The binder, an antibody Fv, covers a surface of β-strands and adjoining loops on a late embryogenesis abundant protein LEA-2 subgroup domain-containing protein from Hyphomicrobiales. This surface mixes aromatic and small residues with polar and charged side chains. All structures and binding outcomes described here are computed predictions, not experimental measurements.

Target sequence: MNGFYAGYFAGGAGNGLAMFVIADGKISGADMAGVSFDGAFGEDEEGKLTGTVSVQVPPGVTVVQGVTAPAQGLTYEVPFVFPMKFDKEPFLELRTPLGNVNVRLQKVRELP

Starting design: VH: QVQLQESGPGLVKPSQTLSLTCSFSGFSLNTLMIAVGWIRQPSGKGLEWLAYIFSDDLEVYNPSLKSRLTISKDTSKNQVSLKITSVTAADTAVYFCARSVLGIFDYWGQGTLVTVSS VL: DIQMTQSTSSLSASVGDRVTITCRASQRISGYVAWYQQKPGKAVKLLIYYASNLQSGVPSRFSGSGSGTDYTLTISSLQQEDFATYFCQQIKSSNYTFGQGTKLEIK

Folding the sequences together gives this model.
């Protein structure tokens, strides 16, 4: 599952695209607005991928949930439980502190 | 400009296999997050999605019809095909193909009528 | 399965009227709704996605709103070309379902 992934997000106030690198249970990502994503996951007892992504939103940026980051920026945590073949799902729902987001993750390429 | 066009047999006898082809232009099925799929509408009734296929070959089927459906693509020809086996009169409908992004069908063809009749 | 219900099957209005078409989901769908326009013999047209986002090229007289289970499509000033059938669709589940449609007839 290591690789470069594209993530297409849809929330109540819009949509967005970000790129992610998954390497050995670690997630790093960013989008065009400068939002960054840092996370990690492991396999739980049911064979699912369980983890958390920290999202860092620059000042003045509006996320797909419709929240605009204040002058100091905004950071929030997103827990997730995904099937092992998460990129074989048409989309997955994320419950975030700012509102629900649907995501489609598609593997774009392998790591070098 | 994005365009999609359905091609089908018009008339199919019961128990036969219905074959449909969607030809499209203005985009490629190699594009990330894009899917092409099929929705049908029986006369005077609502819309029912059937199947769609993504650029990475992920196939998704309506669970109520899955055993009778096969979707496939030919990316070099910009075509997506659907087969429906063992048709009955209940399969008489206008068949649409459409482009999908995260379940939103943003461009549709004009539809092709398929009648299942002896 | 998430059922989408459009309680009004047919609606009559005059050019210039404000028209509201409603759609109810059988469970909360968090704004994951699209609206479509269907005219006889024509390709179906996407109007609104994710409850309130206007599709490119759609006139600004169309708007969407709602939350939870209840969603609406509004045409602020009805035009002659808006005679059509309008469908809602839920996109919260990958087993997509559509409302039954509301036929808008011009008086």
């Amino acid at each position: 599952m290591n690789g470069f992934y594209a993530g297409y997000f849809a929330g109540g106030a819009g949509n967005g695209l970000a790129m992610f690198v998954i390497a050995d249970g670690k997630i790093s990502g960013a989008d065009m607005a400068g939002v960054s994503f840092d996370g990690a996951f492991g396999e739980d007892e049911e064979g699912k991928l369980t983890g958390t992504v920290s999202v860092q939103v620059p000042p003045g940026v509006t996320v797909v949930q419709g929240v605009t980051a204040p002058a100091q920026g905004l950071t929030y945590e997103v827990p997730f439980v995904f099937p092992m073949k998460f990129d074989k799902e048409p989309f997955l729902e994320l419950r975030t502190p700012l509102g629900n987001v649907n995501v489609r993750l598609q593997k774009v390429r392998e790591l070098p | 400009q994005v365009q999609l066009q359905e091609s089908g047999p018009g008339l199919v006898k019961p128990s036969q296999t219905l074959s449909l082809t969607c030809s499209f232009s203005g985009f490629s099925l190699n594009t990330l997050m894009i899917a092409v799929g099929w929705i049908r509408q029986p006369s005077g009734k609502g819309l029912e999605w059937l199947a769609y296929i993504f650029s990475d070959d992920l196939e998704v089927y309506n669970p109520s019809l899955k055993s009778r459906l096969t979707i496939s693509k030919d990316t070099s020809k910009n075509q997506v095909s659907l087969k429906i086996t063992s048709v009955t009169a209940a399969d008489t409908a206008v068949y649409f193909c459409a482009r999908s992004v995260l379940g939103i069908f943003d461009y549709w063809g004009q539809g092709t009528l398929v009648t299942v009749s002896s | 399965d998430i059922q989408m219900t459009q309680s009004t099957s047919s609606l009559s209005a005059s050019v210039g009227d404000r028209v509201t078409i409603t759609c109810r989901a059988s469970q909360r769908i968090s704004g994951y709704v699209a609206w479509y326009q269907q005219k006889p013999g024509k390709a179906v047209k996407l109007l609104i996605y994710y409850a309130s986002n206007l599709q490119s090229g759609v006139p600004s007289r169309f708007s969407g709103s709602g939350s939870g289970t209840d969603y609406t499509l509004t045409i602020s000033s009805l035009q002659q070309e808006d005679f059509a059938t309008y469908f809602c669709q839920q996109i919260k589940s990958s087993n997509y379902t559509f409302g039954q449609g509301t036929k808008l007839e011009i008086k």

The prefixes H: and L: mark the binder's heavy and light chains, and unprefixed residues belong to the target. Numbering is sequential along each chain. Each variant is made from, and compared with, the current lead, initially the starting design.

## Variant 1

Aspartate goes in place of H:Met33, lysine in place of L:Tyr32 and threonine in place of L:Ser93. The methionine lies against Ala6, Gly7, Tyr8, Arg104 and Gln106, the tyrosine hydrogen-bonds to the backbone from Asn100 to Asn102, and the serine grazes Phe91. The variant ranks far lower. No reliable pose emerges, so a penalty for placing charges at two packed positions is only a guess.

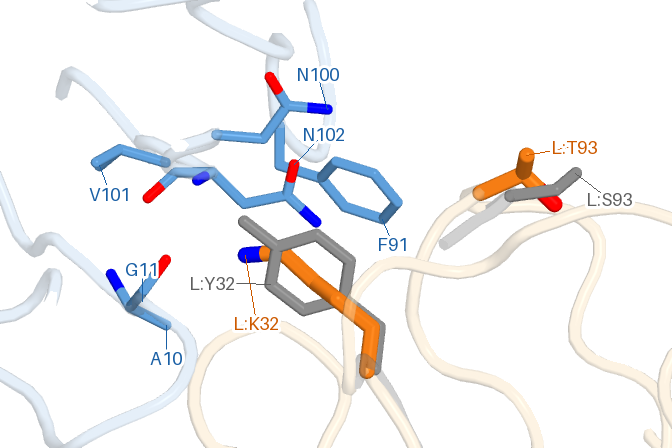
Lysine in place of L:Tyr32 and threonine in place of L:Ser93, overlaid on the earlier pose near Asn102 and Phe91, with old side chains gray, new ones orange and target residues blue. Each close-up shows one of several predicted models, with close polar atoms joined by dashes; the description keeps to bonds found in a majority of the models.

## Variant 2

This variant has aspartate in place of H:Leu32, isoleucine in place of H:Leu58 and tyrosine in place of H:Leu102. The first leucine touches Gln106 and Val108, the second Lys88, and the third Tyr8, Ala10 and Arg104. Together the substitutions are predicted to diminish binding sharply. The modelled complex is uncertain, although tyrosine may be too large at H:102.

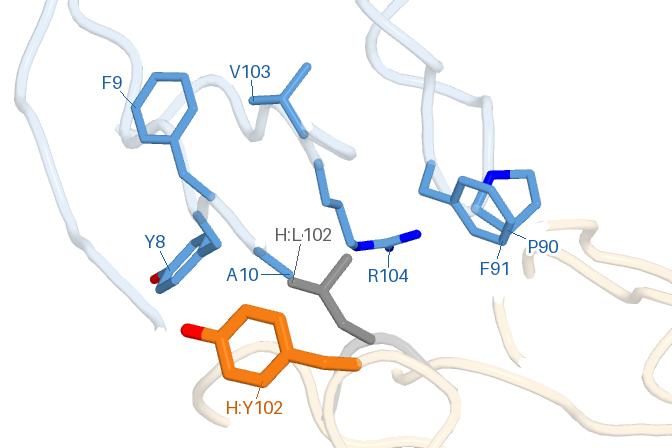
Tyrosine in place of H:Leu102, near Tyr8, Ala10 and Phe91.

## Variant 3

Asparagine stands in place of L:Tyr32, isoleucine in place of L:Asn53 and leucine in place of L:Ser94. The tyrosine rests on Asn102, L:Asn53 skims Gly12 to Gly14, and the serine meets Pro90 and Phe91. This design ranks lower. Its placement is too doubtful to show why.

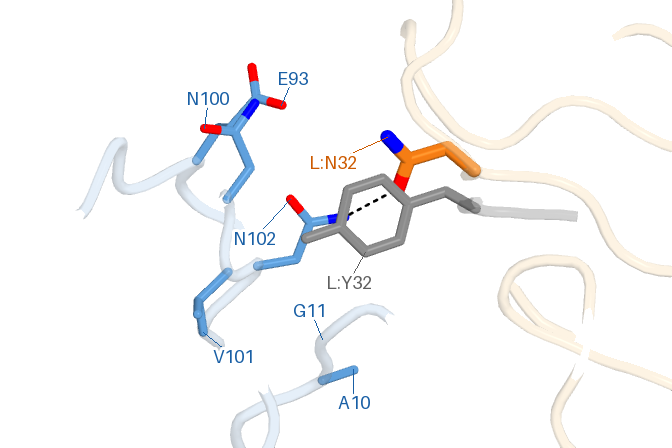
Asparagine in place of L:Tyr32, near Asn100, Val101 and Asn102.

## Variant 4

Leucine is in place of H:Met33, which contacts the patch around Tyr8 and Gln106, and asparagine in place of L:Ser30, which hydrogen-bonds to Asn100. The variant is predicted to bind more weakly. Both substitutions are conservative, and no dependable structure explains the loss.

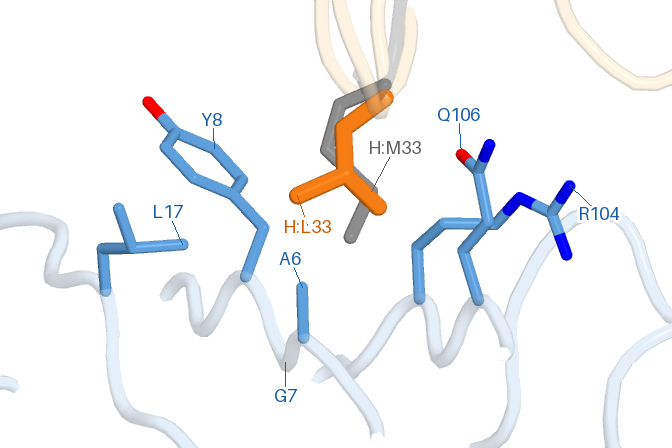
Leucine in place of H:Met33, near Tyr8, Arg104 and Gln106.

## Variant 5

Serine goes in place of H:Thr31, glutamate in place of H:Met33 and tyrosine in place of L:Ser30. The threonine has no stable contact, the methionine lies by Tyr8, Arg104 and Gln106, and L:Ser30 bonds to Asn100. The combination is predicted to boost binding greatly and becomes the current lead.

L:Tyr30 lies against Arg95 and hydrogen-bonds to it, while its backbone bonds to Asn100. H:Glu33 retains only Tyr8, and H:Ser31 stays unengaged. H:Leu32 leaves Val108 for Tyr8 and a backbone bond to Arg104, H:Leu58 reaches Arg104, and two CDR-H2 contacts with Gln106 lapse. Aromatic rings pair well with arginine, making the tyrosine a plausible contributor, but no substitution is isolated.

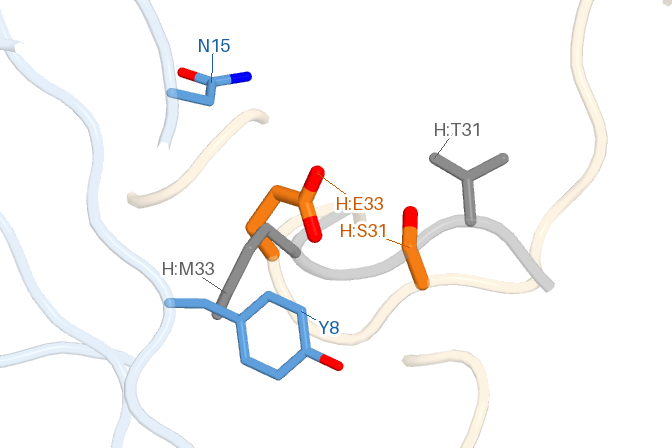
Glutamate in place of H:Met33 and serine in place of H:Thr31, near Tyr8 and Asn15, with the old binder overlaid on the new pose.

## Variant 6

Here glutamine is in place of H:Glu33, tyrosine in place of H:Gly103 and aspartate in place of L:Lys92. The glutamate touches Tyr8, the glycine just reaches Phe91, and the lysine forms a salt bridge with Glu93. The result ranks much lower. No pose is trustworthy, but aspartate would be expected to repel Glu93, and a ring may not fit at the glycine's position.

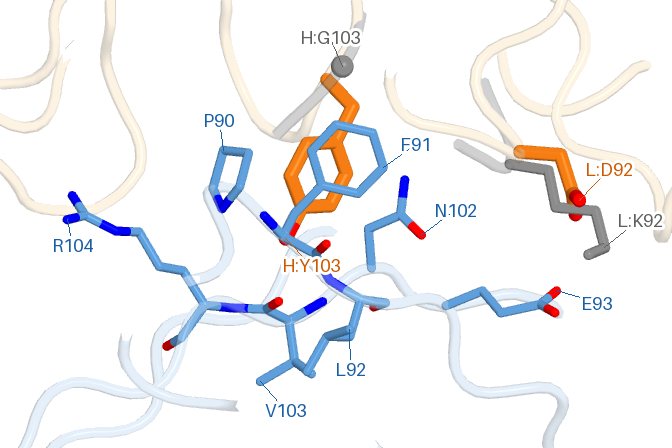
Tyrosine in place of H:Gly103 and aspartate in place of L:Lys92, overlaid on the earlier pose near Phe91 and Glu93.

## Variant 7

CDR-L1 receives asparagine in place of L:Tyr30 and serine in place of L:Tyr32. The first ring engages Arg95, and the second covers Glu93, Asn100 and Asn102. The pair is predicted to diminish binding. L:Ser32 hydrogen-bonds to Glu93 and Asn100, whereas L:Asn30 keeps only its backbone bond to Asn100. L:Tyr49 loses a bond to Gly12, and L:Tyr50 its packing against Ala10. Releasing Arg95 may account for part of the decline.

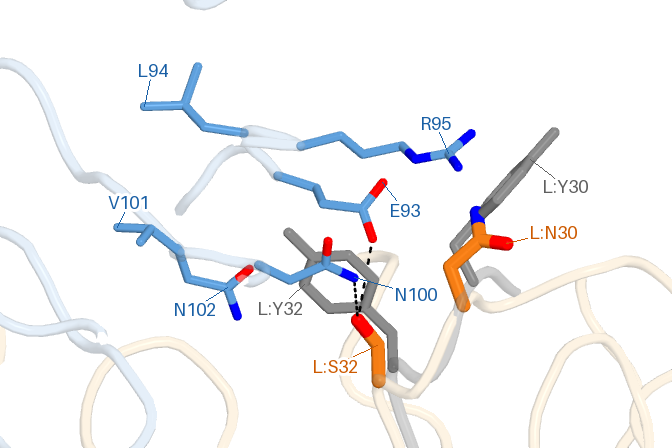
Asparagine in place of L:Tyr30 and serine in place of L:Tyr32, near Glu93, Arg95 and Asn100.

## Variant 8

Tyrosine stands in place of H:Leu32, histidine in place of H:Val101 and tryptophan in place of L:Ser93. The leucine contacts Tyr8, Arg104 and Gln106, the valine brushes Ala10 and Asn15, and the serine grazes Phe91. This design is predicted to bind far more weakly. H:Tyr32 and L:Trp93 find no new partners. H:His101 hydrogen-bonds to Asn15, but H:Leu58 leaves Arg104 and light-chain packing against Gly12 disappears. The added bulk may shift the binder on the surface.

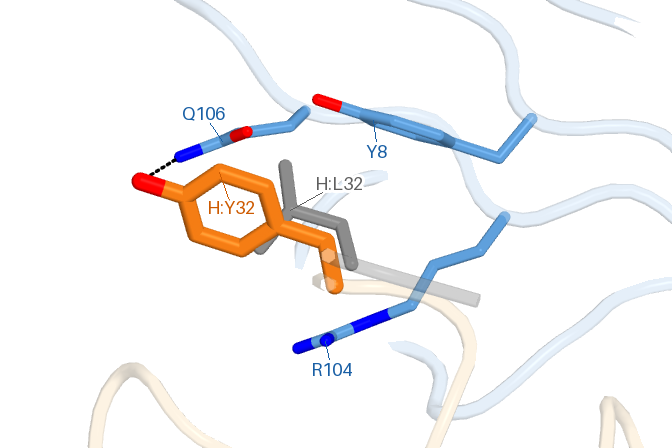
Tyrosine in place of H:Leu32, near Tyr8, Arg104 and Gln106.

## Variant 9

This variant has glycine in place of H:Leu32, alanine in place of H:Val60 and leucine in place of L:Ile29. H:Leu32 touches Tyr8 and Gln106 and bonds through its backbone to Arg104, the valine meets Pro90, and the isoleucine has no lasting contact. The design ranks higher, and all three substitutions are carried forward. H:Gly32 preserves the Arg104 bond, H:Ala60 scarcely reaches Pro90, and L:Leu29 remains unengaged. Contacts do not explain the gain, although smaller residues might let the loops settle more easily.

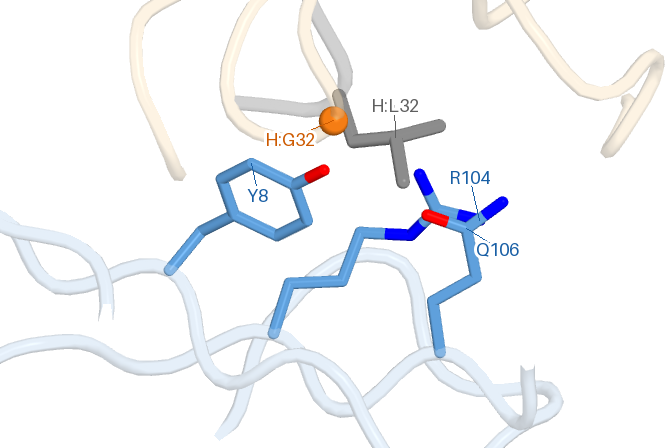
Glycine in place of H:Leu32, near Tyr8, Arg104 and Gln106.

## Variant 10

Aspartate goes in place of H:Ser31, valine in place of H:Gly103 and glutamate in place of L:Tyr30. The serine and glycine lightly touch Tyr8 and Phe91, respectively, and the tyrosine engages Arg95. These substitutions are predicted to diminish binding greatly. The arrangement of the complex is unresolved. Loss of the ring, or crowding at H:103, may outweigh any attraction between glutamate and Arg95.

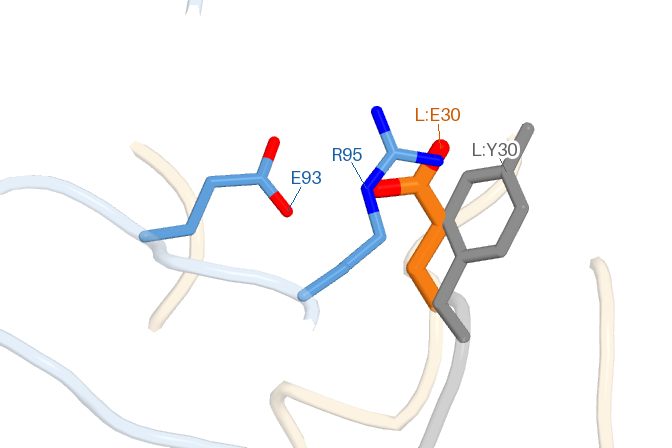
Glutamate in place of L:Tyr30, overlaid on the earlier pose near Glu93 and Arg95.

## Variant 11

Glutamine is in place of H:Leu102, which sits among Phe9, Ala10, Phe91, Asn102 and Val103, and arginine in place of L:Lys92, the partner of Glu93. The variant ranks far lower. H:Gln102 hydrogen-bonds to the backbone of Tyr8 and Ala10 but gives up Phe9, Asn102 and Val103. L:Arg92 keeps the salt bridge yet approaches Arg95, and several light-chain hydrogen bonds vanish. Both an amide in a largely nonpolar site and repulsion between arginines could contribute.

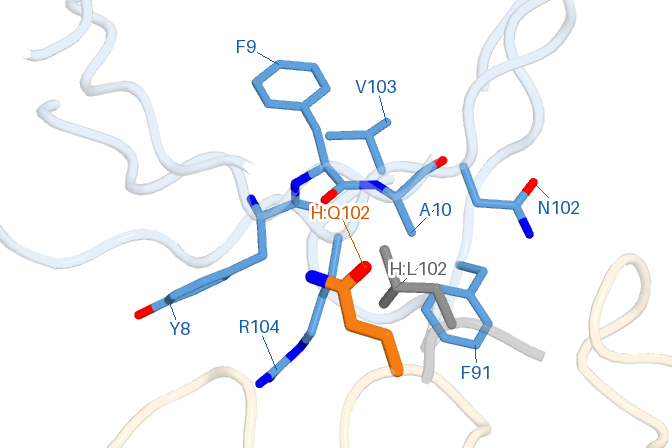
Glutamine in place of H:Leu102, near Tyr8, Ala10 and Phe91.

## Variant 12

The light chain receives isoleucine in place of L:Tyr32, arginine in place of L:Tyr50 and tyrosine in place of L:Ser94. L:Tyr32 covers Glu93 and Asn100 to Asn102, L:Tyr50 bridges the backbones of Ala10 and Asn102, and the serine meets Pro90 and Phe91. The design is predicted to bind much more weakly. L:Ile32 only skims Asn102, L:Arg50 retains just Gly11, and L:Tyr94 loses Phe91. This broad loss of contact is the likely cause.

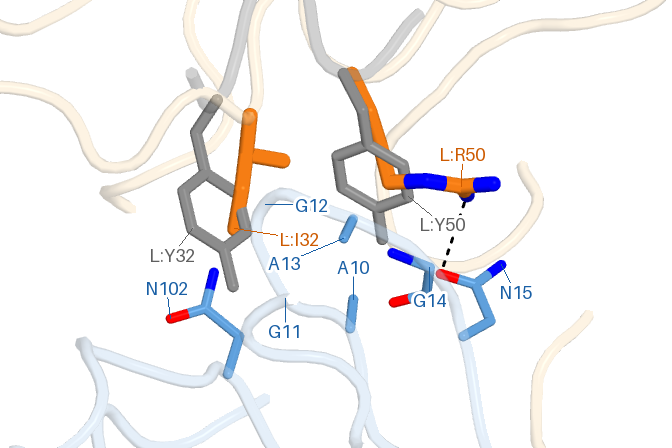
Arginine in place of L:Tyr50 and isoleucine in place of L:Tyr32, near Gly11 and Asn102, with the old binder overlaid on the new pose.

## Variant 13

Serine stands in place of L:Tyr32, which covers Glu93 and bonds to the backbone of Leu94 and Val101, and alanine in place of L:Tyr96, which touches Phe91. Predicted to bind more tightly, this variant becomes the current lead. L:Ser32 hydrogen-bonds to Glu93 and Asn100, L:Ala96 has no stable contact, and H:Leu102 gains Tyr8. Removing the rings may allow a closer fit. The same serine appears in the lower-ranked variant 7, so the accompanying substitutions or the background evidently matter.

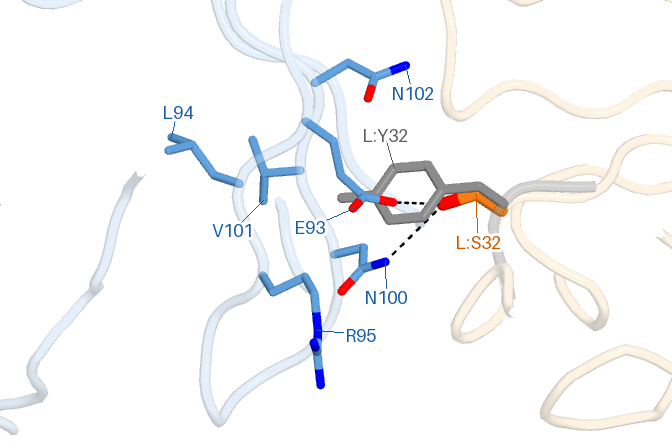
Serine in place of L:Tyr32, near Glu93 and Asn100.

## Variant 14

Phenylalanine goes in place of H:Gly32, isoleucine in place of H:Val101 and asparagine in place of L:Tyr30. The glycine bonds to Arg104, the valine brushes Ala10 and Asn15, and the tyrosine rests on Arg95. The combination ranks lower. H:Phe32 adds contacts with Tyr8 and Gln106, but H:Asp56 loses its hydrogen bond to Gln106. H:Ile101 adds nothing, and L:Asn30 again releases Arg95. Either loss could outweigh the new packing.

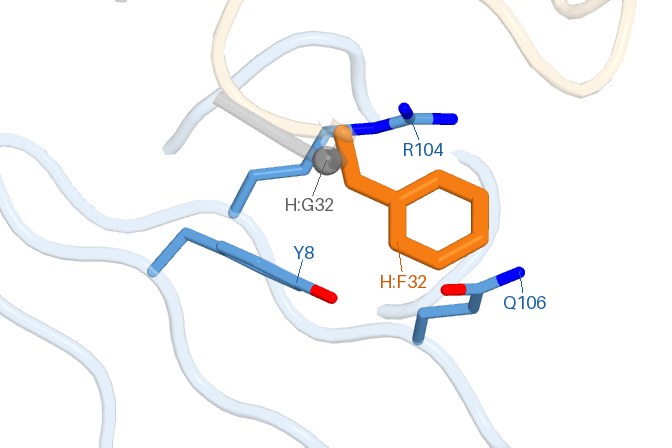
Phenylalanine in place of H:Gly32, near Tyr8, Arg104 and Gln106.

## Variant 15

Here tyrosine is in place of H:Val101, asparagine in place of H:Leu102 and alanine in place of L:Ser93. The leucine nestles among Tyr8, Phe9, Phe91 and Val103, the valine skims Ala10 and Asn15, and the serine grazes Phe91. The set is predicted to diminish binding severely. H:Tyr101 presses against Ala10 and Asn15, and H:Asn102 bonds to the target backbone but loses its aromatic packing. CDR-L1 also loses two hydrogen bonds. As in variant 11, polar bonds seem a poor exchange for leucine's fit.

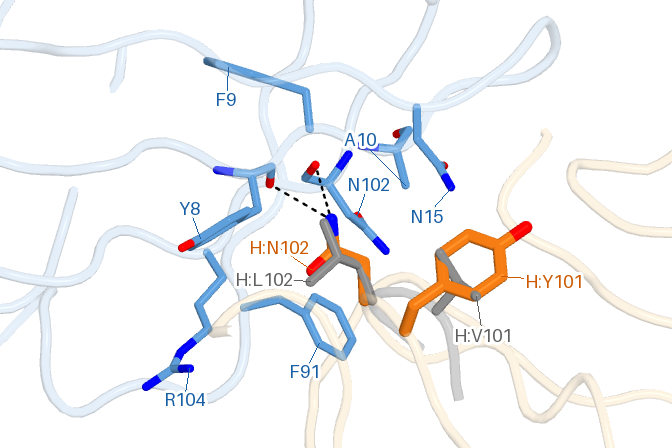
Asparagine in place of H:Leu102 and tyrosine in place of H:Val101, near Tyr8, Ala10 and Asn15.

## Variant 16

This variant has phenylalanine in place of H:Gly32, isoleucine in place of H:Val101 and leucine in place of L:Ile91. The glycine and L:Ile91 bond through their backbones to Arg104 and Asn102, respectively, and the valine just reaches Ala10 and Asn15. The design is predicted to bind more weakly. Both backbone bonds persist, and H:Phe32 lies against Tyr8, Arg104 and Gln106. The bond from H:Asp56 to Gln106 disappears again, suggesting that the ring intrudes, although H:Ile101 is also shared with variant 14.

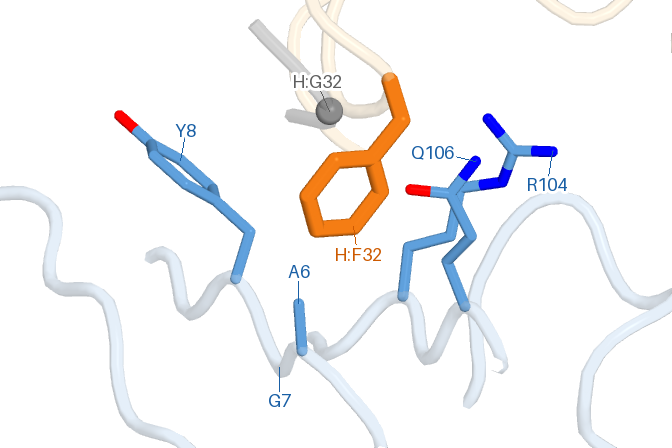
Phenylalanine in place of H:Gly32, near Gly7, Tyr8, Arg104 and Gln106.

## Variant 17

Asparagine goes in place of H:Gly32, alanine in place of H:Glu33 and phenylalanine in place of H:Leu102. The glycine bonds to Arg104, the glutamate touches Tyr8, and the leucine occupies the patch around Ala10 and Phe91. The design ranks far lower. H:Asn32 adds a bond to Gln106, H:Ala33 keeps Tyr8, and H:Phe102 trades Val103 for Arg104, while L:Tyr50 loses its bond to Asn102. The ring may fit less well than leucine, but contacts hardly explain so large a drop.

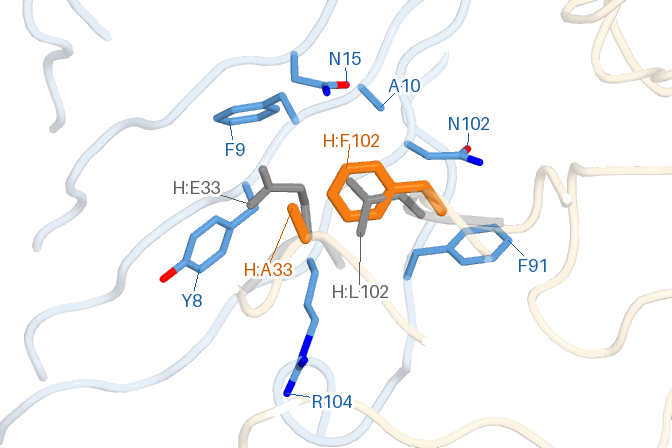
Phenylalanine in place of H:Leu102 and alanine in place of H:Glu33, near Tyr8, Phe91 and Arg104.

## The final design and what the target favors

Variant 13 is the best design overall and ranks far higher than the start. It carries H:Ser31, H:Gly32, H:Glu33, H:Ala60, L:Leu29, L:Tyr30, L:Ser32 and L:Ala96.

Final design: VH: QVQLQESGPGLVKPSQTLSLTCSFSGFSLNSGEIAVGWIRQPSGKGLEWLAYIFSDDLEAYNPSLKSRLTISKDTSKNQVSLKITSVTAADTAVYFCARSVLGIFDYWGQGTLVTVSS VL: DIQMTQSTSSLSASVGDRVTITCRASQRLYGSVAWYQQKPGKAVKLLIYYASNLQSGVPSRFSGSGSGTDYTLTISSLQQEDFATYFCQQIKSSNATFGQGTKLEIK

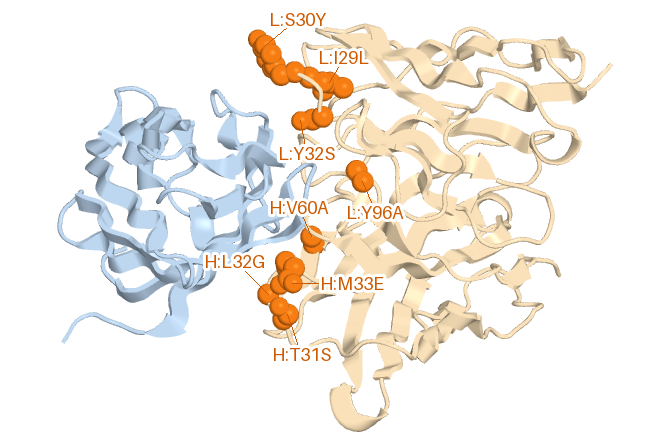
The whole final complex, with the target pale blue, the binder pale orange and side chains that differ from the start as orange spheres.

Because substitutions always come in groups, preferences at single positions are inferences. The predictions favor a medium-sized aliphatic side chain, leucine, at H:102, against Tyr8, Phe9, Ala10, Phe91 and Val103. Around it they favor tyrosine at L:30 against Arg95, lysine at L:92 opposite Glu93, and tyrosine at L:50 linking the backbones of Ala10 and Asn102. Small residues suit H:32, whose backbone bonds to Arg104, and L:94, beside Pro90 and Phe91. Serine at L:32 is favored in company with alanine at L:96.

Other positions carry the modelled interface but are never varied. H:Asp56 forms a salt bridge with Arg104, H:Tyr52 and H:Phe54 cover Pro90, and L:Tyr49 engages Gly12.

The predictions disfavor designs with amides or rings at H:102, larger residues at H:32, H:101 or H:103, asparagine or glutamate at L:30, or aspartate or arginine at L:92. On this surface, they favor preserving the central nonpolar fit and its surrounding polar bonds over adding contacts through bulk.